# Tuning a minibinder against 3-hydroxybutyrate dehydrogenase

The starting design is a 67-residue minibinder set against a bacterial 3-hydroxybutyrate dehydrogenase. All structures and outcomes here are computed, and none has been checked by experiment.

Target: MLNLMLRAPFYLSKLTIPHMRNSREGTGAIGNMASIHAHISTLNKPVYNITKFGLRALTQSIAAEGEGKIRSFTVSTGFVKTALTLNQIPAQADQRGITPEEVVRDVMLGPSRVKEMMSPIEVANLFLFGFSRHAKYLIGGDLLFDGGVVKTYAQRKAG

Starting design: MTVSELAEALRELGASNVRAFRRDDGSALIIFQSKDGETPPVISYDPDGASDVPKITPEELARLRLR

The binder's first helix lays Leu6, Ala9, Leu10 and Leu13 against a largely hydrophobic target helix, around Pro120 to Leu128. Its third strand pairs with the target's Ala29 to Met33, extending the sheet. The starting design is our first lead.

## 1. L6A/I43F/R67Q

Binder Leu6 rests on target Val123, Ala124 and Phe127, and Ile43 on target Phe127 and Phe131; Arg67 has no stable partner. The modelled interaction gets much weaker, with no reliable pose. A cavity at 6 or crowding at 43 could be responsible.

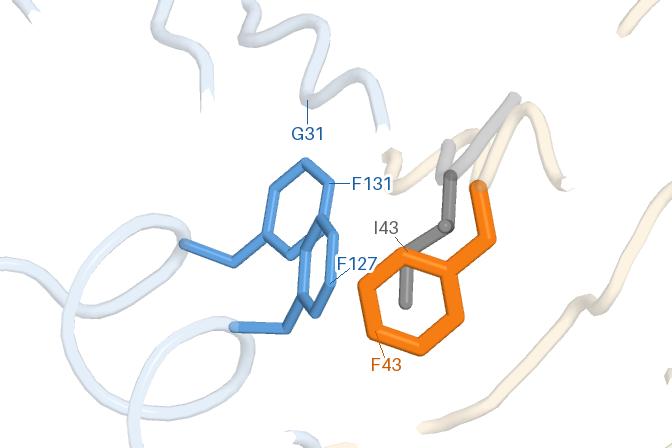
I43F beside target Phe127 and Phe131, with the old side chain gray, the new one orange and target residues blue. Here and below, any dashes link polar atoms that lie close in one sampled model; only those that persist from model to model count as bonds in the text.

## 2. L13Y/A15L/D46P

Binder Leu13 touches target Ile121, Ala124, Asn125 and Leu128, Ala15 grazes target Leu128, and Asp46 forms a salt bridge with target Lys52. The predicted interaction weakens drastically, and no convincing complex forms. Tyrosine may be too large, and proline cannot keep the charge pair.

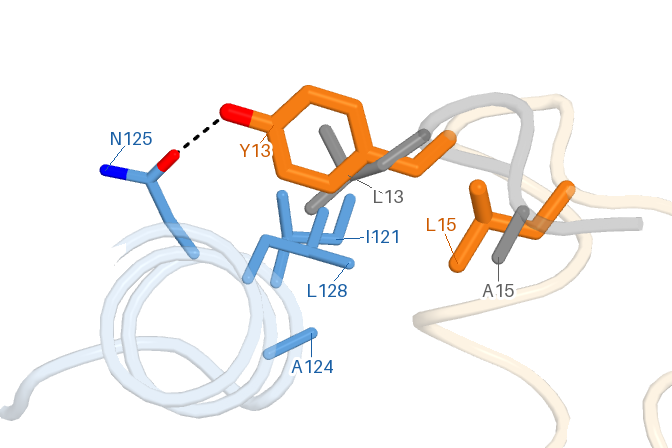
L13Y/A15L near target Ile121, Ala124, Asn125 and Leu128.

## 3. E5D/L13P/A28V

Binder Glu5 leans on target Thr82 and Leu13 on the target helix, while Ala28 makes no lasting contact. The result is a far weaker modelled interaction, without a dependable pose. I suspect proline most, since it disrupts helices.

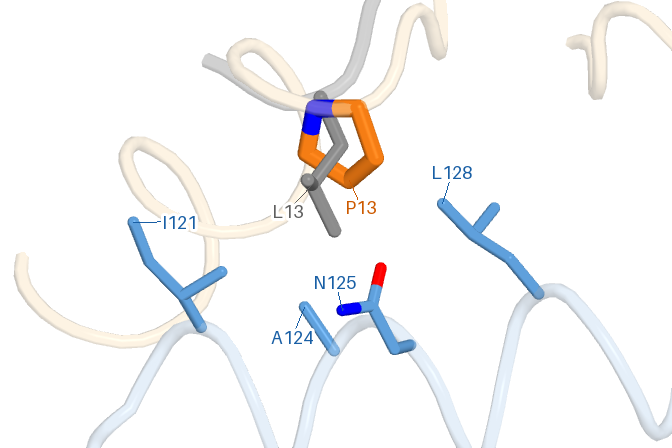
L13P facing target Ile121, Ala124, Asn125 and Leu128.

## 4. A9Y/L10F

Binder Ala9 sits against target Pro120 and Ile121, and Leu10 against target Ala124 and Leu128. Predicted binding falls sharply, leaving the placement uncertain. The closely packed helices probably cannot accommodate both rings.

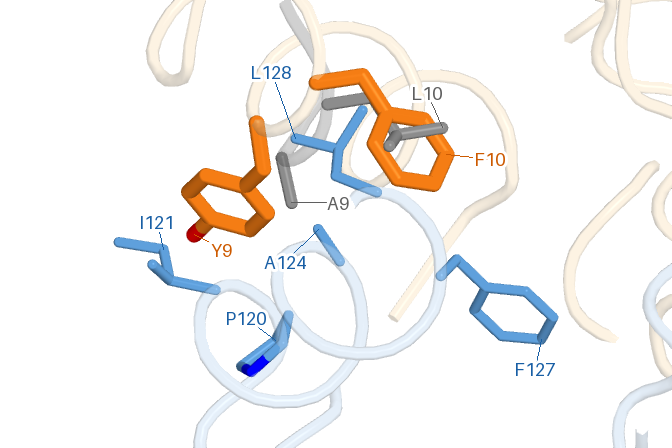
A9Y/L10F against target Pro120, Ile121, Ala124 and Leu128.

## 5. E5Q/A28F/I43L

Binder Glu5 touches target Thr82, Ile43 meets target Phe127 and Phe131, and Ala28 has no regular partner. The modelled interaction gets weaker. The new residues keep the same partners, but contacts vanish elsewhere, including binder Met1 with target Met33. The cause is unclear.

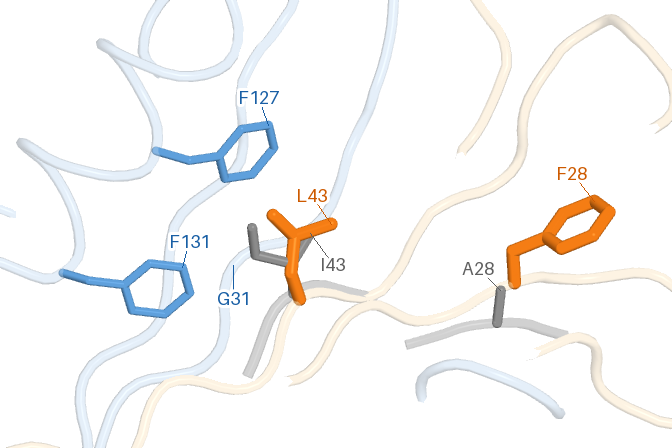
I43L/A28F, with target Phe127 and Phe131.

## 6. V42L/I43V

Binder Val42 touches target Leu12 and pairs through its backbone with target Ala29 and Gly31; Ile43 faces the two target phenylalanines. The modelled interaction holds about steady, so the lead stays. Leu42 also reaches target Thr16, and Val43 retains both rings. Modest aliphatic exchanges seem tolerated.

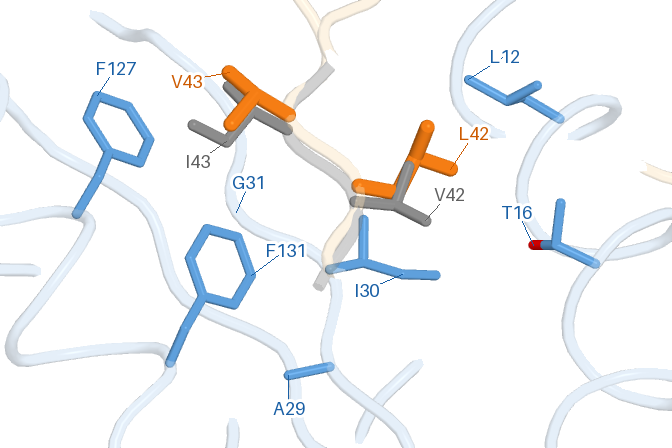
V42L/I43V among target Leu12, Thr16, Phe127 and Phe131.

## 7. S44N/Y45F

Binder Ser44 hydrogen-bonds with target Gly31, Asn32 and Met33, and Tyr45 lies on that methionine. Predicted strength is essentially unchanged, and neither swap is kept. Asn44 preserves the bonds and adds packing on target Pro9 and Leu12, perhaps offset by binder Asp36 losing its salt bridge to target Arg133.

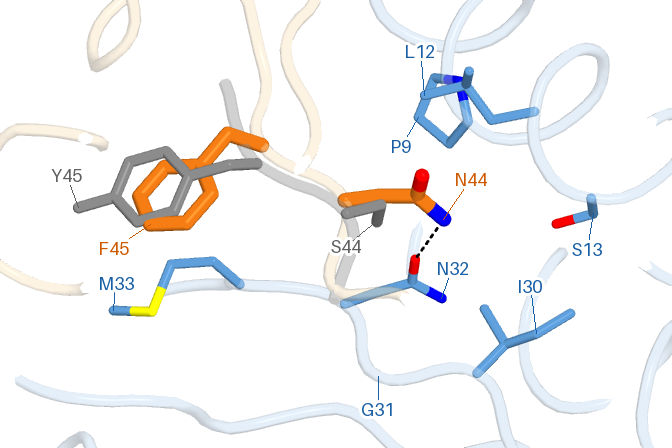
S44N/Y45F near target Pro9, Leu12, Asn32 and Met33.

## 8. E5Q/L10I/P41I

Binder Glu5 contacts target Thr82, Leu10 target Ala124 and Leu128, and Pro41 target Phe131. The modelled interaction is about as strong as before, leaving the lead in place. Ile10 loses target Leu128, while Ile41 meets target Thr16 and Met20 and bonds to Ala29 and Gly31. The strand appears to slip by one residue, trading one fit for another.

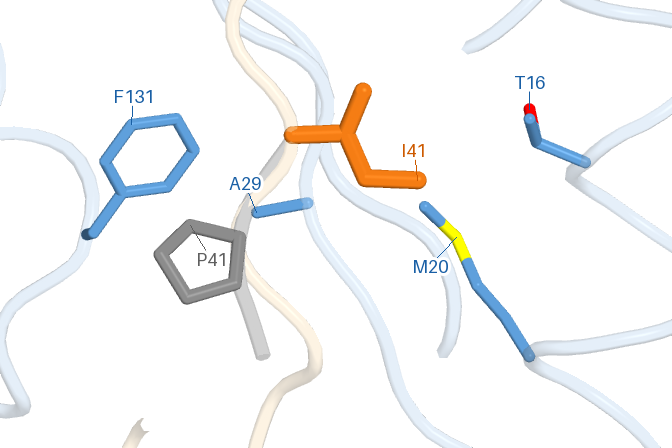
P41I with target Thr16, Met20, Ala29 and Phe131.

## 9. L29F/R67N

Binder Leu29 touches target Leu12, and Arg67 has no steady partner. The modelled interaction gets stronger, and this variant becomes the current lead. Phe29 stays on target Leu12 and may cover it better. Asn67 finds no partner either, though its contribution cannot be separated.

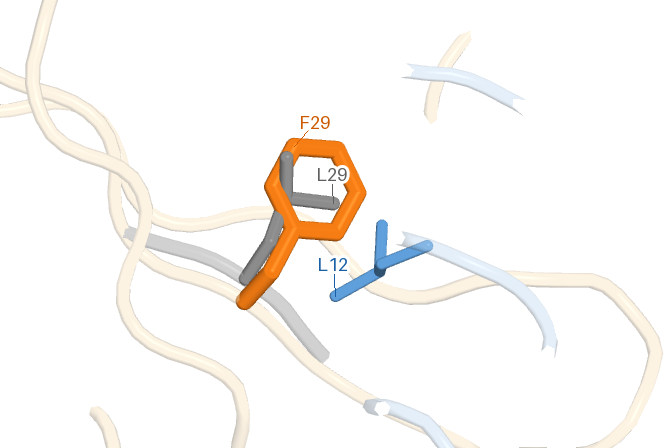
L29F beside target Leu12.

## 10. P41L/P58A

Binder Pro41 lies against target Phe131, while Pro58, in the second helix, makes no consistent contact. Predicted binding strengthens, and both swaps carry forward. Leu41 keeps target Phe131, Ala58 reaches target Leu15, and binder Glu38 gains a salt bridge to target Arg24. Removing the prolines may let both strand and helix settle closer.

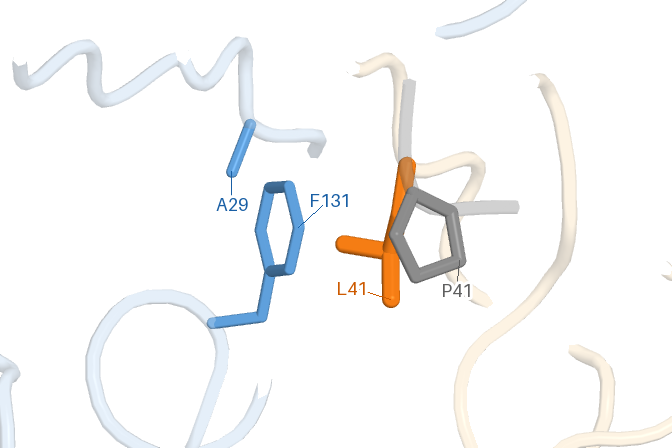
P41L near target Ala29 and Phe131.

## 11. R23L/S27V/D46E

Binder Arg23 only brushes target Ala8, Tyr11, Leu12 and Leu15, Ser27 skims target Ala8, and Asp46 pairs with target Lys52. A stronger modelled interaction makes this the current lead. Leu23 now sits on target Tyr11, Leu12 and Leu15, and Val27 on target Ala8 and Leu12. Glu46 keeps the salt bridge and also lies along the lysine. The likely benefit is that nonpolar side chains now cover a greasy helix face.

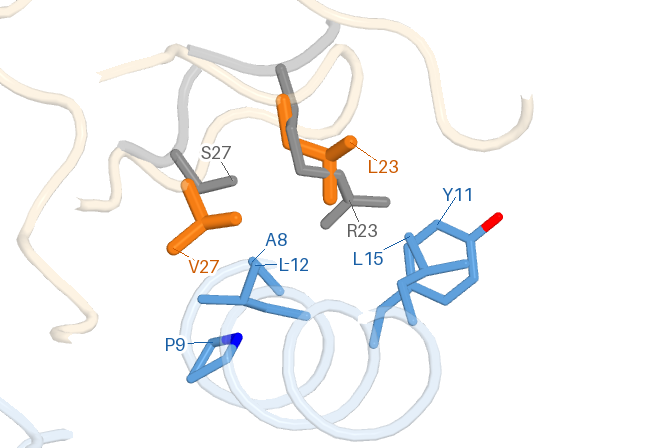
R23L/S27V against target Ala8, Tyr11, Leu12 and Leu15.

## 12. T39P/S44H

Binder Thr39 hydrogen-bonds to target Thr27, and Ser44 to target Gly31, Asn32 and Met33. The modelled interaction weakens. His44 keeps its bonds, but Pro39 scarcely reaches the target, and binder Glu38 lets go of target Arg24. That points tentatively to proline distorting the loop.

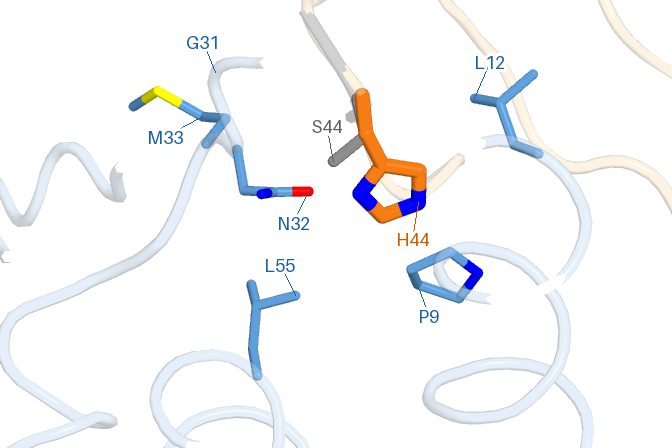
S44H among target Pro9, Leu12, Asn32 and Met33.

## 13. E38A/L61E

Binder Glu38 pairs with target Arg24, and Leu61 rests on target Leu15 and Thr16, with a backbone bond to His19. This variant is predicted to bind more weakly. Ala38 gives up the salt bridge; Glu61 bonds to target Tyr11 but loses Thr16 and His19. Both the missing charge pair and a carboxylate on the hydrophobic patch could hurt.

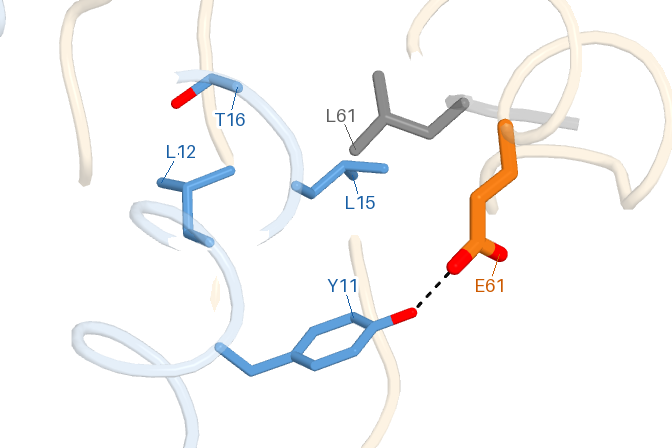
L61E near target Tyr11, Leu15 and Thr16.

## 14. E12Y/F29M/V42F

Binder Glu12 touches target Ile121, Phe29 covers target Leu12, and Val42 now sits against target Thr16 and Met20. The modelled interaction gets much weaker. All three keep their partners, although binder Val27 loses target Leu12. Crowding at 42 is plausible, but the contacts hardly explain so large a drop.

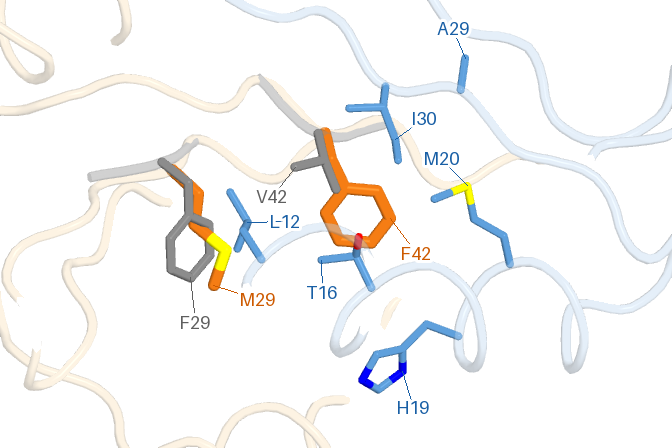
V42F/F29M with target Leu12, Thr16 and Met20.

## 15. E38Q/V42Y

Binder Glu38 holds target Arg24, and Val42 meets target Thr16 and Met20 while pairing with Ala29 and Gly31. Modelled binding comes out far weaker. Gln38 has no stable contact, and Tyr42 loses both packing and backbone bonds. The ring probably pries the strands apart, on top of the lost salt bridge.

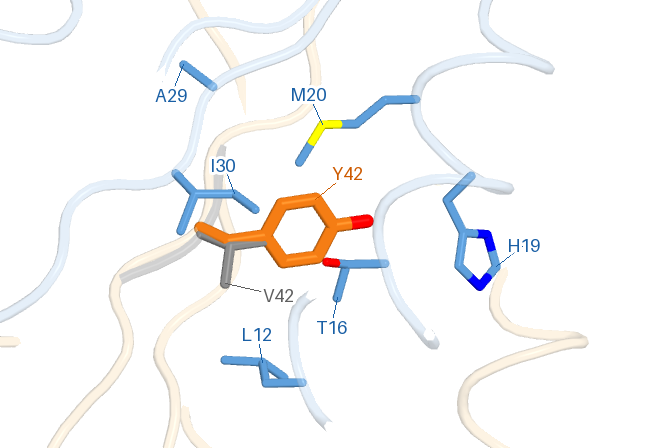
V42Y near target Thr16, Met20 and Ala29.

## 16. E5Q/L23F

Binder Glu5 touches target Thr82, and Leu23 spans target Tyr11, Leu12 and Leu15. The pair weakens the modelled interaction. Gln5 keeps its contact, but Phe23 loses target Tyr11 and binder Val27 loses target Leu12. Since E5Q also appeared in a neutral variant, the rigid ring is the likelier cause.

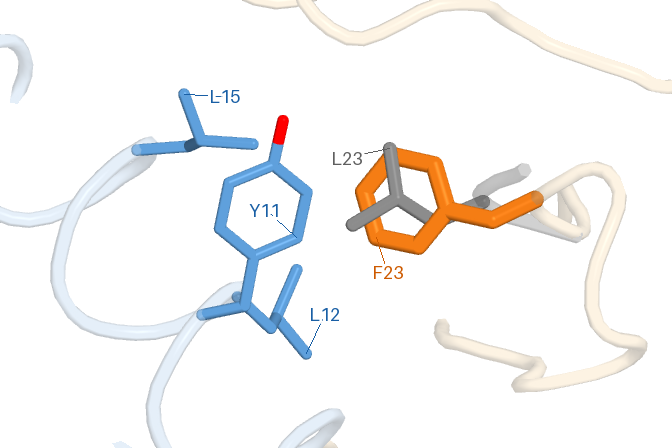
L23F against target Tyr11, Leu12 and Leu15.

## 17. A9Y/I43F/L66T

Binder Ala9 meets target Pro120 and Ile121, Ile43 target Phe127 and Phe131, and Leu66 target His19. The predicted interaction becomes far weaker, and no trustworthy pose emerges. A9Y and I43F each accompanied a similar collapse earlier, suggesting tight spaces, though neither is tested alone.

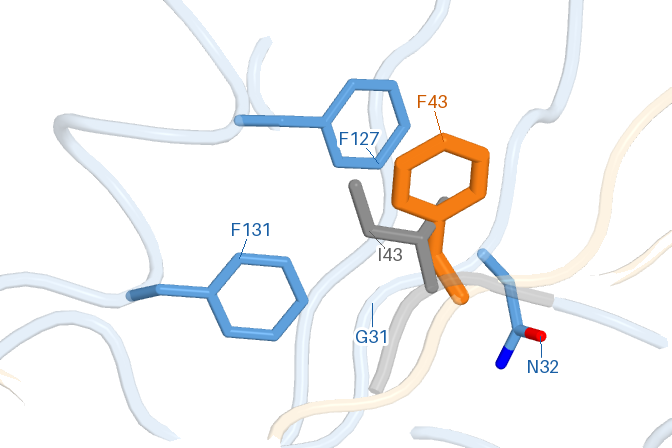
I43F beside target Phe127 and Phe131.

## What the target wants

The best design is variant 11, carrying R23L/S27V/L29F/P41L/D46E/P58A/R67N. Its modelled interaction is much stronger than the starting design's, and its interface is confidently predicted.

Final design: MTVSELAEALRELGASNVRAFRLDDGVAFIIFQSKDGETPLVISYEPDGASDVPKITAEELARLRLN

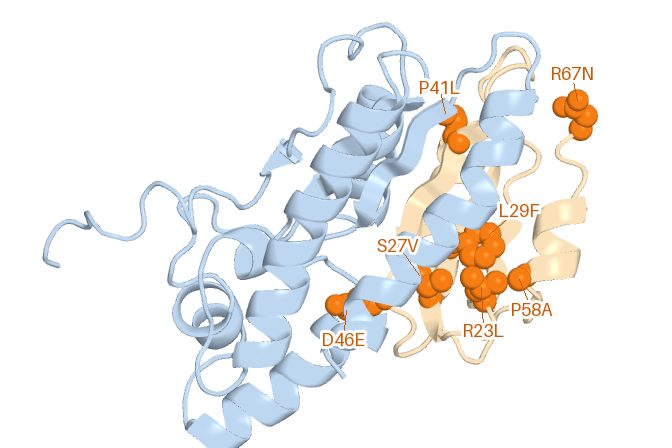
The final complex, with the target pale blue, the binder pale orange and side chains that differ from the start as orange spheres.

The predictions favor two hydrophobic contact patches flanking a paired strand. On one side, binder Leu6, Leu10, Leu13 and a small Ala9 fit the target helix from Pro120 to Leu128, while Leu41 and Ile43 meet its Phe131. On the other, binder Leu23, Val27, Phe29, Ala58 and Leu61 cover the target face around Tyr11, Leu12 and Leu15.

Between them, the models favor intact backbone pairing with target Ala29, Gly31 and Met33, and aliphatic side chains at binder positions 42 and 43. At the edges, they favor acids at binder 38 and 46, opposite target Arg24 and Lys52.

Because swaps always come in groups, individual blame is provisional. Still, the predictions argue against aromatics at binder 9, 10, 13, 23, 42 and 43, proline at 13, 39 or 46, and charge at 61.